Designing a helical binder for a half-greasy, half-polar site on CbiX

The target is the sirohydrochlorin cobaltochelatase CbiX from a Betaproteobacterium, a member of the enzyme family that inserts cobalt on the way to vitamin B12. The site poses a mixed chemical problem. Part of it is greasy and aromatic, which rewards nonpolar side chains that fill space. Part of it is loop, rich in glycine, histidine and exposed backbone, which offers hydrogen bonds instead. A binder has to serve both at once.

Target sequence: MPLDRDAIVLFAHGSRGARWSEPLLRLQAELLRSHPDLAVPIAYLELQPPTLEESLAALAASGKRRIAVAPVFWARGGHILDDLPGILAAFRQRCPDAEVQVLPVLSELPGITSFLAQAIAGMDAG

Starting binder, 93 residues: SALEEILEDYKDIDPNDKDEIEDLRNHLLTVLFLSFVFALGTPRIARTILKYIIKFMGAKTLKEIKELVKEYEEEIERVIEEVEEEEAEEENQ

Structure prediction before any mutation:
């Protein structure tokens, strides 16, 4: 139940349209409901604010010390996450008292294969 | 719709750039997966979303992706309407 962290940044692609973010906002709300003391900001790779750099800086300024970045991306394919190591290195240099770690992408979450297999098996009965 | 909004963000994509196509597909799959998780309480909607998750995993070209977005939007809209009609009928019984 208690988390080993003060904050989880939901790091997502961003979009010019408003509707793509609806399931992202539901995920944020579910995390806050289950862990009301956790800070769960959303940060975007492009197209809308804030950037990951801005979000990490704000968390450190507010006193958060144990920060996870949760990439809300299905997979690591393409060039989407190429900039992440540099962003984290700069943050660690600027805010040495804070810890930041990167969580797995959605397709690599622990238990995801079992969850999908169970969901598929249950749906073919319909 | 969310998937059409994503396509618009990629309207200037080079159809021969495999990395850009993979980024687009990844973005669409992300939205579909989150939608699937939140639809688990409505099996017919969840089943439709899962069907398209699988189809998008196999899509390799921009043309295939655009066709799948159109197919998905038409089918999911119809399935949602059917579920809502059934729930309204049950409430009136």
């Amino acid at each position: 139940m208690p988390l080993d962290r003060d904050a989880i940044v939901l790091f997502a692609h961003g979009s010019r349209g408003a509707r793509w973010s609806e399931p992202l906002l539901r995920l944020q709300a579910e995390l806050l409901r289950s862990h009301p003391d956790l800070a769960v900001p959303i940060a975007y790779l492009e197209l809308q604010p804030p950037t990951l750099e801005e979000s990490l800086a704000a968390l450190a300024a507010s006193g958060k010390r144990r920060i996870a970045v949760a990439p809300v991306f299905w997979a690591r394919g393409g060039h989407i996450l190429d900039d992440l190591p540099g962003i984290l290195a700069a943050f660690r240099q600027r805010c040495p008292d804070a810890e930041v770690q990167v969580l797995p992408v959605l397709s690599e979450l622990p238990g995801i294969t079992s969850f999908l297999a169970q969901a598929i098996a249950g749906m073919d009965a319909g | 719709s969310a998937l059409e909004e994503i396509l618009e963000d990629y309207k200037d994509i080079d159809p021969n750039d495999k990395d850009e196509i993979e980024d687009l597909r990844n973005h669409l799959l992300t939205v579909l997966f989150l939608s699937f998780v939140f639809a688990l309480g409505t099996p017919r909607i969840a089943r439709t979303i899962l069907k398209y998750i699988i189809k998008f995993m196999g899509a390799k070209t921009l043309k295939e992706i655009k066709e799948l977005v159109k197919e998905y939007e038409e089918e999911i809209e119809r399935v949602i309407e059917e579920v809502e009609e059934e729930e309204a009928e049950e409430e009136n019984q």

On the target, Trp20, Pro23, Leu27, Val72, Trp74, Leu106 and Phe115 supply most of the greasy surface, while His13 to Gly17 and Ala75 to His79 supply the polar loops. The binder meets them with three helices, the second lying at the center. Everything here, from the modeled complexes to the binding outcomes, is computed rather than measured, so whether any design really binds is unknown. Each trial is compared with the current lead, the best design so far.

Q: Trial 1 makes the substitutions D9E/S35A. Asp9, on the binder's helix 1, hydrogen-bonds to the target's Ser15 and the backbone of Arg16, and forms a salt bridge with Arg16. Ser35, on helix 2, grazes Pro23. Is it true that D9E/S35A would leave binding to the target unaffected?

A: Yes, binding is predicted to be essentially unaffected, and the current lead stays. Glu9 keeps both hydrogen bonds but loses the salt bridge, and Ala35 has no lasting contact. Glutamate carries the same charge as aspartate, which probably explains why so little changes.

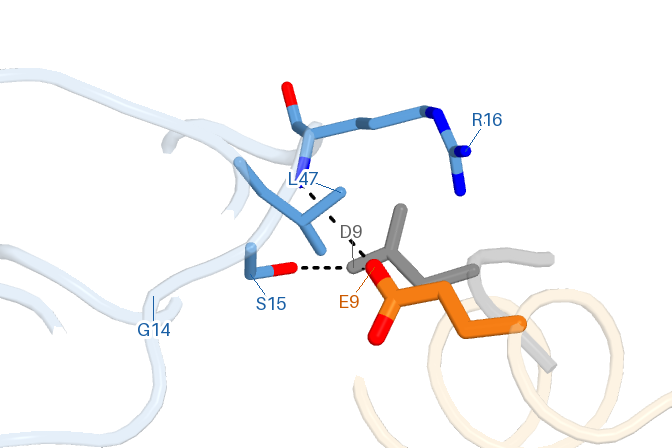
Close-up of D9E, with the old side chain in gray, the new one in orange, and the target's Gly14, Ser15, Arg16 and Leu47 in blue. Only one of the repeated predictions is pictured each time, with dashes for its possible hydrogen bonds; the description keeps to bonds found in a majority of the models.

Q: Trial 2 makes D23E/M57I. Asp23, on helix 2, hydrogen-bonds to the backbone of the target's His79 and touches Ile80. Met57, on helix 3, rests against Trp74. Can this variant out-bind the current lead?

A: No, it is predicted to tie, so the lead is unchanged. Glu23 reaches His13 for a new hydrogen bond, but it sits near the target's Glu46, a like charge. Ile57 loses Trp74. The gain and the losses plausibly cancel.

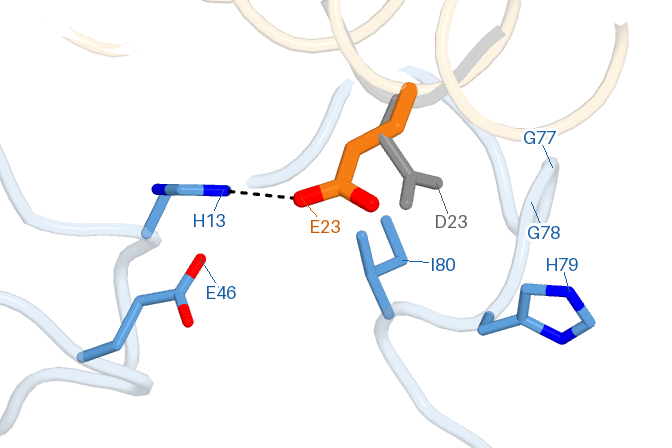
Close-up of D23E near the target's His13, Glu46, Gly77, Gly78, His79 and Ile80.

Q: Trial 3 makes A2L/F33Y. Ala2, on helix 1, touches the target's Arg19 and Trp20. Phe33, in the middle of helix 2, sits against Trp74, Leu106 and Ile112. Can A2L/F33Y be regarded as beneficial for engagement of the target?

A: No, the predicted effect is inconsequential, and the lead stands. Leu2 touches the same two residues as before. Tyr33 keeps Trp74 and swaps its other partners for Leu116. It is still aromatic, which may be why the change is tolerated.

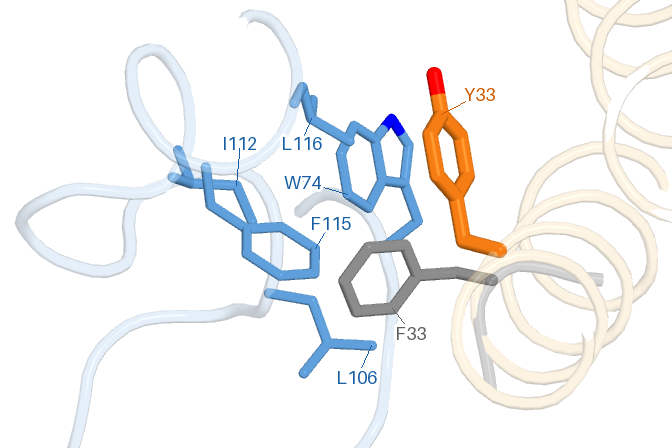
Close-up of F33Y beside the target's Trp74, Leu106, Ile112, Phe115 and Leu116.

Q: Trial 4 makes F33M/R47I. Phe33 has the contacts just described. Arg47, on helix 3, touches the target's Met123 and hydrogen-bonds to its backbone. How would you describe the impact on binding?

A: Negligible, most likely, by the same predictions, and the lead is kept. Met33 holds only Trp74, and Ile47 still touches Met123 without the hydrogen bond. Both newcomers are nonpolar, which seems acceptable against these neighbors.

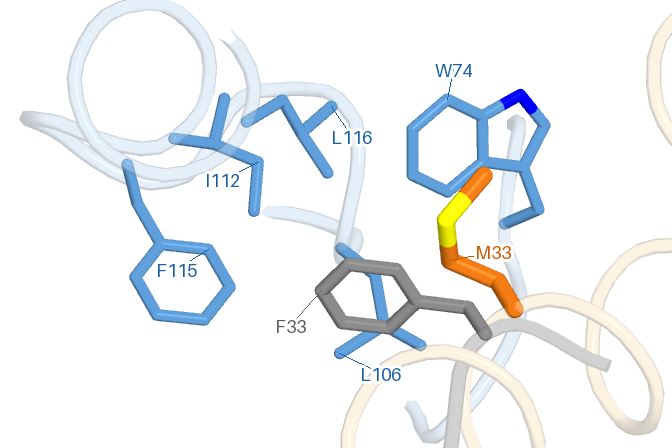
Close-up of F33M beside the target's Trp74, Leu106, Ile112, Phe115 and Leu116.

Q: Trial 5 makes V31A/L34M. Both residues are on helix 2, with Val31 against the target's Trp20 and Leu34 against Pro23. Would this pair leave binding unaffected?

A: Yes, the model expects about the same binding, and the lead does not change. Ala31 still meets Trp20, and Met34 adds Leu27 and Val72 to Pro23. The extra contacts bring no visible gain, though the smaller Ala31 may offset them.

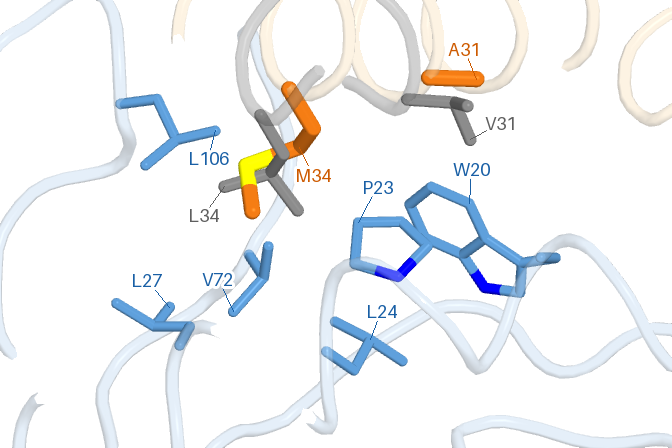
Close-up of V31A and L34M among the target's Trp20, Pro23, Leu24, Leu27, Val72 and Leu106.

Q: Trial 6 makes D19A/L40R. Asp19, near the start of helix 2, hydrogen-bonds to the target's His79. Leu40, near that helix's end, touches Phe115. Can the D19A/L40R variant out-bind the current lead?

A: No, it is computed to rank level, and the lead remains. Ala19 only grazes Gly78 and His79, while Arg40 still lies on Phe115. The hydrogen bond to His79 therefore looks dispensable, at least in this pairing.

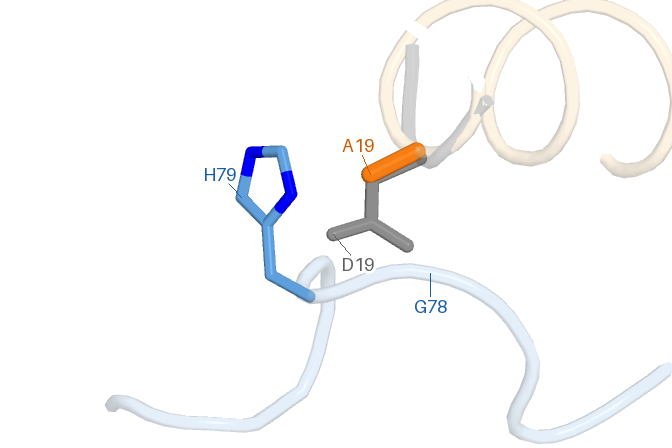
Close-up of D19A by the target's Gly78 and His79.

Q: Trial 7 makes D19N/L34N/L50M. Asp19 bonds to the target's His79, Leu34 touches Pro23, and Leu50, on helix 3, touches Ile120 and Met123. Can these three substitutions be regarded as beneficial?

A: No, they are detrimental, with binding predicted to be far weaker. The lead is retained. Asn34 still touches Pro23 and Met50 keeps both partners, but Asn19 loses its hydrogen bond and Glu5 and Asp9 lose some of theirs. A polar Asn34 in a greasy pocket is a likely contributor, though the trial cannot isolate it.

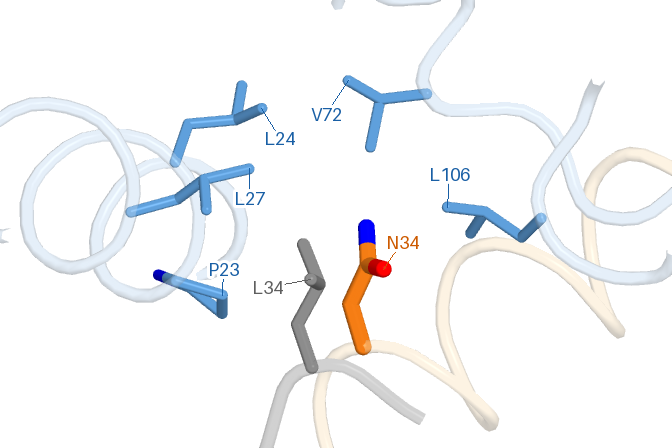
Close-up of L34N among the target's Pro23, Leu24, Leu27, Val72 and Leu106.

Q: Trial 8 makes E5Q/F33W/R47A. Glu5, on helix 1, touches the target's Gly17 and Arg19 and hydrogen-bonds to the backbone of Ala18 and Arg19. Phe33 sits against Trp74, Leu106 and Ile112, and Arg47 holds Met123. How would you describe the impact?

A: Negligible, most likely, as modeled, so the lead carries on. Gln5 keeps one backbone hydrogen bond, to Arg19, Trp33 touches Trp74 and Leu116, and Ala47 only grazes Met123. Glutamine can still hydrogen-bond without a charge, which may soften the loss.

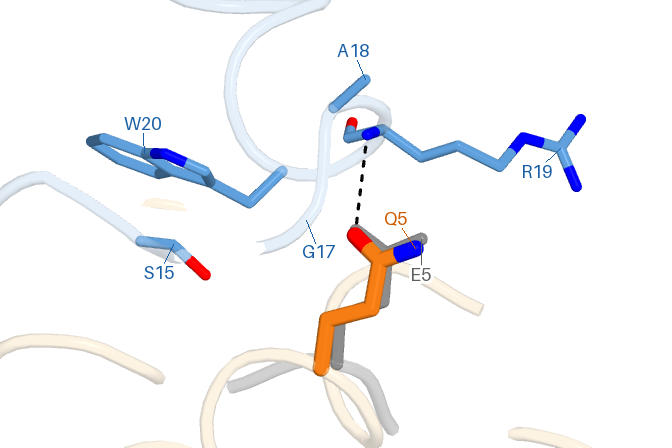
Close-up of E5Q by the target's Ser15, Gly17, Ala18, Arg19 and Trp20.

Q: Trial 9 makes L29I/G58A. Leu29, on helix 2, touches the target's Trp74. Gly58, on helix 3, touches nothing on the target. Is it true that binding would be unaffected?

A: No, binding is predicted to rise, and this variant becomes the current lead. Yet Ile29 meets the same Trp74 and Ala58 still touches nothing. The contacts do not explain the gain, and the two changes are not separated.

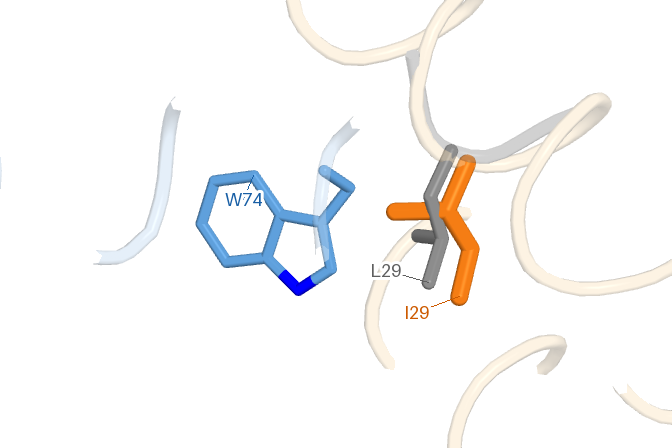
Close-up of L29I against the target's Trp74.

Q: Trial 10 makes L3Y/N26D/K55A. Asn26, on helix 2, hydrogen-bonds to the backbone of the target's Trp74 and Ala75. Leu3, on helix 1, and Lys55, on helix 3, are away from the target. Can this variant out-bind the current lead?

A: No, it is predicted to tie, and the lead holds. Asp26 keeps the hydrogen bond to the backbone of Ala75 but not the one to Trp74, while Tyr3 and Ala55 still make no contact. Keeping one of the two bonds may be enough here.

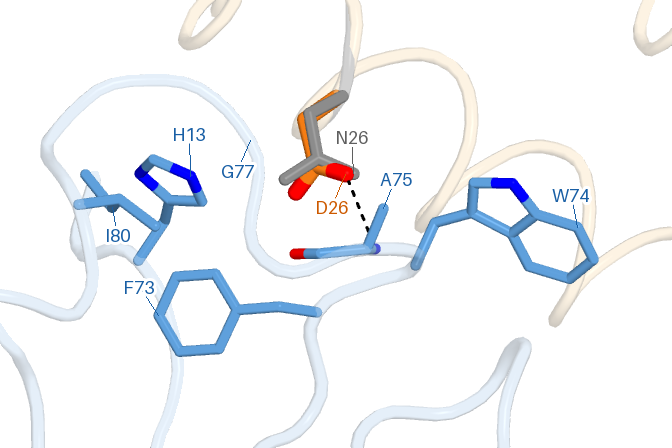
Close-up of N26D by the target's His13, Phe73, Trp74, Ala75, Gly77 and Ile80.

Q: Trial 11 makes V37F/F38M, both on helix 2. Val37 touches the target's Phe115, and Phe38 touches Arg26 and Leu27. Can the pair be regarded as beneficial?

A: No, it is detrimental, with binding predicted to be plainly weaker, so the lead is kept. Phe37 still meets Phe115, and Met38 touches Pro23 and Arg26. These contacts look adequate on paper and do not account for the drop.

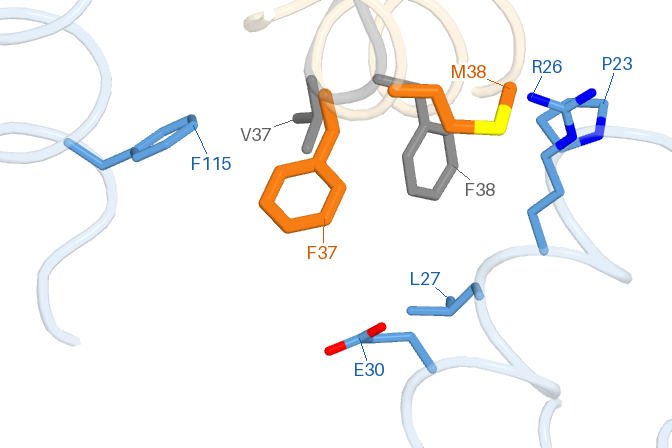
Close-up of V37F and F38M near the target's Pro23, Arg26, Leu27, Glu30 and Phe115.

Q: Trial 12 makes L34F/F38H. Leu34 touches only the target's Pro23, and Phe38 touches Arg26 and Leu27. How would you describe the impact on binding?

A: Positive, most likely. The variant is predicted to bind better and becomes the current lead. Phe34 now reaches Trp20, Pro23, Leu27, Val72 and Leu106, while His38 keeps only Arg26. The larger aromatic ring at 34 probably fills the greasy pocket better, though the two changes arrive together.

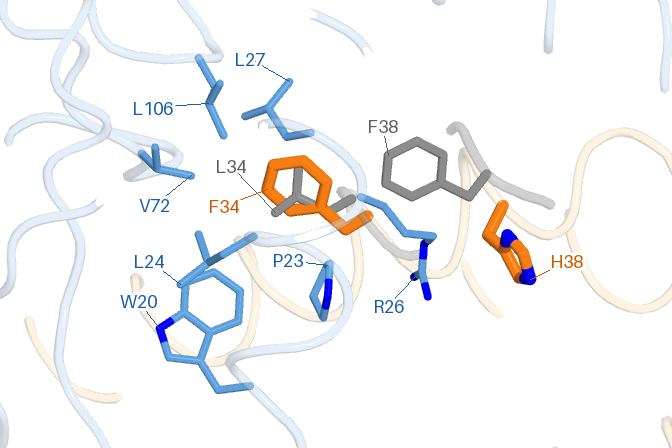
Close-up of L34F and F38H among the target's Trp20, Pro23, Leu24, Arg26, Leu27, Val72 and Leu106.

Q: Trial 13 makes D9Y/D19E. Asp9 has its hydrogen bonds and salt bridge at the target's Ser15 and Arg16, and Asp19 bonds to His79. Would binding be unaffected?

A: Yes, it is expected to stay about the same, as does the lead. Tyr9 gives up the polar contacts and lies on Glu46 and Leu47 instead. Glu19 hydrogen-bonds to the backbone of Gly78. New contacts may make up for the lost ones.

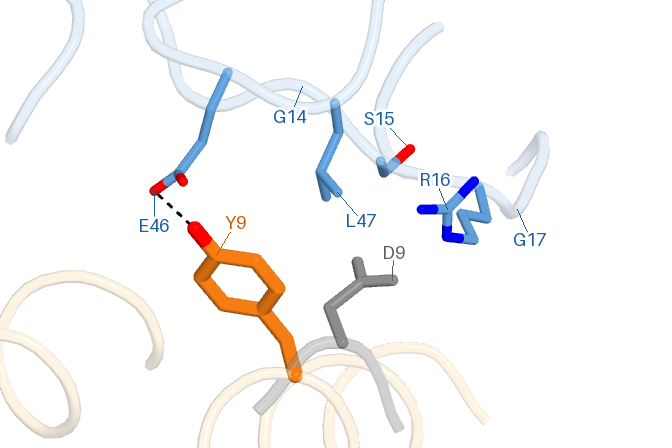
Close-up of D9Y near the target's Gly14, Ser15, Arg16, Gly17, Glu46 and Leu47.

Q: Trial 14 makes Y10Q/F36W. Tyr10, on helix 1, hydrogen-bonds to the target's His13. Phe36, on helix 2, touches Ala119 and Met123. Can this variant out-bind the current lead?

A: No, it is predicted to tie, and the lead is unchanged. Gln10 loses the target altogether, whereas Trp36 gains Leu116 and Ile120. The bigger aromatic surface could be offsetting the loss at 10.

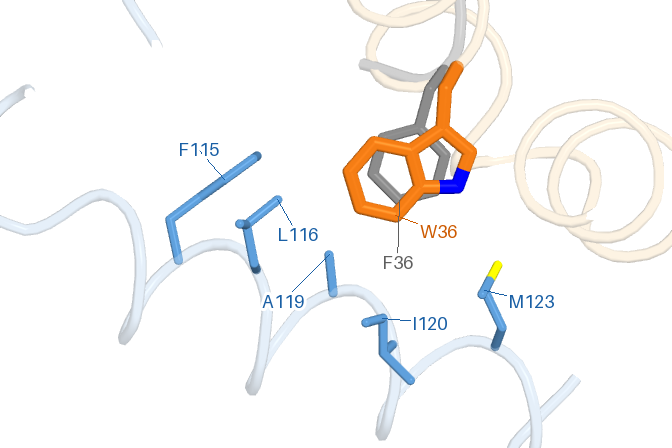
Close-up of F36W among the target's Phe115, Leu116, Ala119, Ile120 and Met123.

Q: Trial 15 makes Y10F/H27F/R47L. Tyr10 bonds to the target's His13, His27, on helix 2, touches His13 and Trp20, and Arg47 touches Met123 and bonds to its backbone. Can these substitutions be regarded as beneficial?

A: Yes, they are beneficial in the model, with better predicted binding, and this variant becomes the current lead. Phe10 touches His13, Phe27 keeps both partners, and Leu47 meets Met123 and Ala125. Hydrogen bonds are given up for nonpolar surface, which seems to suit these neighbors, but credit cannot be divided among the three.

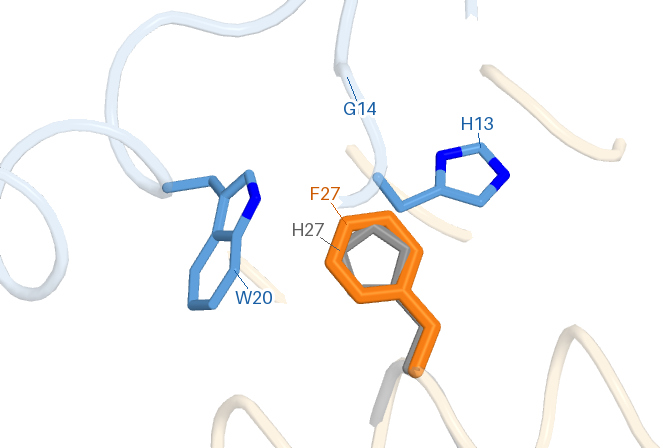
Close-up of H27F beside the target's His13, Gly14 and Trp20.

Q: Trial 16 makes T30Y/V31R. Thr30, on helix 2, touches the target's Trp20, Val72 and Phe73 and hydrogen-bonds to the backbone of Trp74. Val31 touches Trp20. How would you describe the impact?

A: Negative, most likely, with a large predicted loss, so the lead stays put. Tyr30 touches Pro23, Val72 and Leu106 but loses the hydrogen bond, and Arg31 lies on Trp20 and Pro23. Placing a charge on greasy surface probably adds to the cost, and Glu5 also loses its backbone bonds.

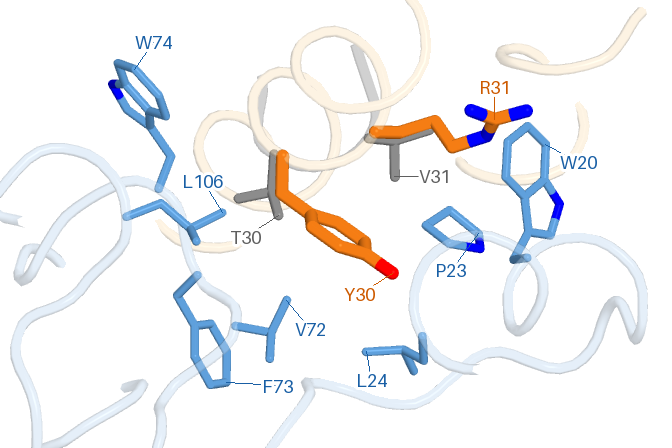
Close-up of T30Y and V31R among the target's Trp20, Pro23, Leu24, Val72, Phe73, Trp74 and Leu106.

Q: Trial 17 makes D19E/F27V/F34L. Asp19 touches the target's Gly78 and His79, Phe27 touches His13 and Trp20, and Phe34 spans Trp20, Pro23, Leu27, Val72 and Leu106. Would binding be unaffected?

A: No, binding is predicted to drop, and the lead is retained. Glu19 keeps its contacts, but Val27 loses Trp20 and Leu34 is left with Pro23 alone. Two smaller side chains leave less greasy contact, the likely reason.

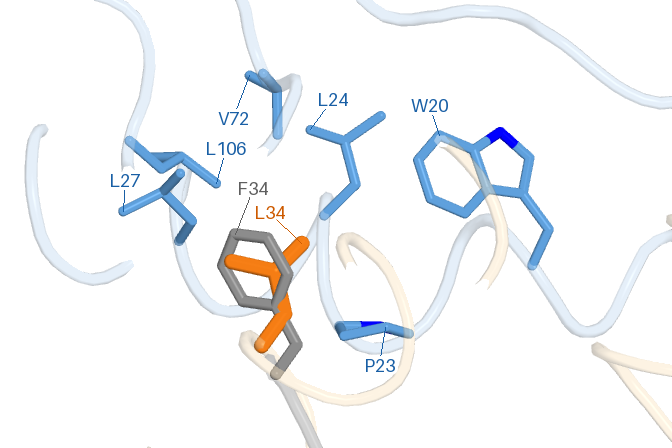
Close-up of F34L among the target's Trp20, Pro23, Leu24, Leu27, Val72 and Leu106.

Q: Trial 18 makes N26D/F34L/H38F. Asn26 hydrogen-bonds to the backbone of the target's Ala75, Phe34 spans its greasy pocket, and His38 touches Arg26. Can this variant out-bind the current lead?

A: No, it falls short, with plainly weaker binding predicted, and the lead remains. Asp26 keeps its bond and Phe38 adds Pro23, but Leu34 holds only Pro23 and Val72. The shrunken contact at 34 is again the likeliest reason, though not an isolated one.

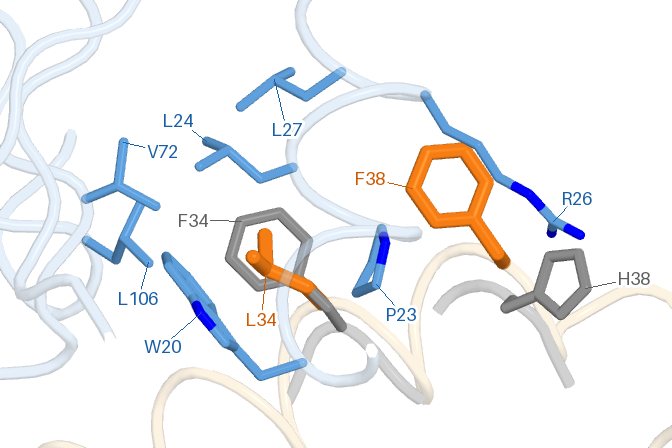
Close-up of F34L and H38F among the target's Trp20, Pro23, Leu24, Arg26, Leu27, Val72 and Leu106.

Q: Trial 19 makes D19P/F27W/I29T. Asp19 touches the target's Gly78 and His79, Phe27 touches His13 and Trp20, and Ile29 touches Trp74. Can this set be regarded as beneficial?

A: No, it is detrimental, with far weaker binding predicted, so the lead is not replaced. Pro19 and Thr29 keep their partners, but Trp27 trades Trp20 for Phe73, and Glu5 loses its backbone bonds. The more polar Thr29 against Trp74 may also hurt. The three effects cannot be separated.

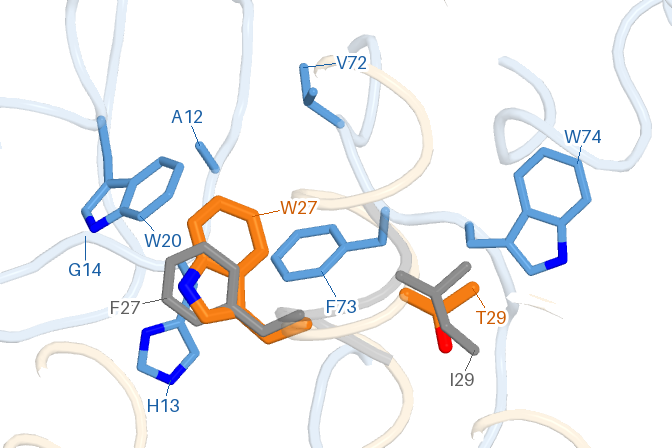
Close-up of F27W and I29T near the target's Ala12, His13, Gly14, Trp20, Val72, Phe73 and Trp74.

The overall best is the lead set in trial 15. It carries L29I/G58A, L34F/F38H and Y10F/H27F/R47L, and is predicted to bind far better than the starting design.

Best design: SALEEILEDFKDIDPNDKDEIEDLRNFLITVLFFSFVHALGTPRIALTILKYIIKFMAAKTLKEIKELVKEYEEEIERVIEEVEEEEAEEENQ

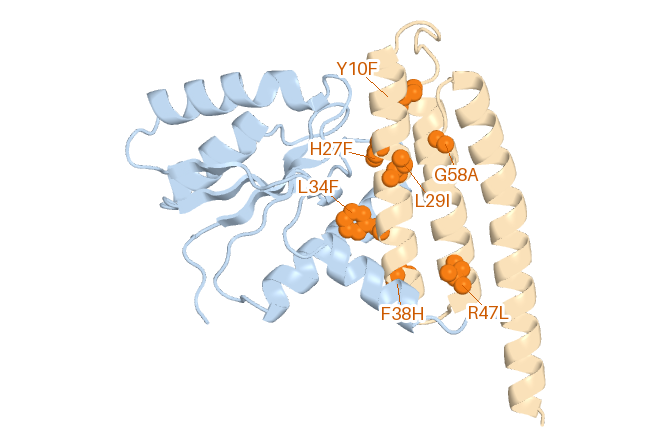
The whole final complex, with the target in pale blue, the binder in pale orange, and the side chains that differ from the start as orange spheres.

What does this target want from a binder? The predictions favor a central helix that is greasy where it meets Trp20, Pro23, Val72, Trp74 and Leu106. Position 34 has the clearest pattern. Phenylalanine arrives with a gain, both returns to leucine come with losses, and asparagine appears in a large loss, always alongside other changes. Position 27 favors phenylalanine against His13 and Trp20, since valine and tryptophan both appear in weaker variants. Position 29 favors isoleucine on Trp74, for reasons the contacts do not show.

Position 30 favors a threonine that can bond to the backbone of Trp74, and position 31 a small nonpolar residue, as valine and alanine rank alike there. Nonpolar side chains also look suitable at 10 and 47. Position 33 is forgiving, with phenylalanine, tyrosine, methionine and tryptophan all ranking about level.

At the polar edge, Glu5, Asp9, Asp19, Asp23 and Asn26 make sensible hydrogen bonds to the loops, yet several single swaps there cost little in the predictions, so no one bond looks decisive. The things to avoid are polar or undersized side chains at 34, a charge at 31, and probably threonine at 29. Position 38 stays open, because histidine and phenylalanine were only ever exchanged together with a change at 34.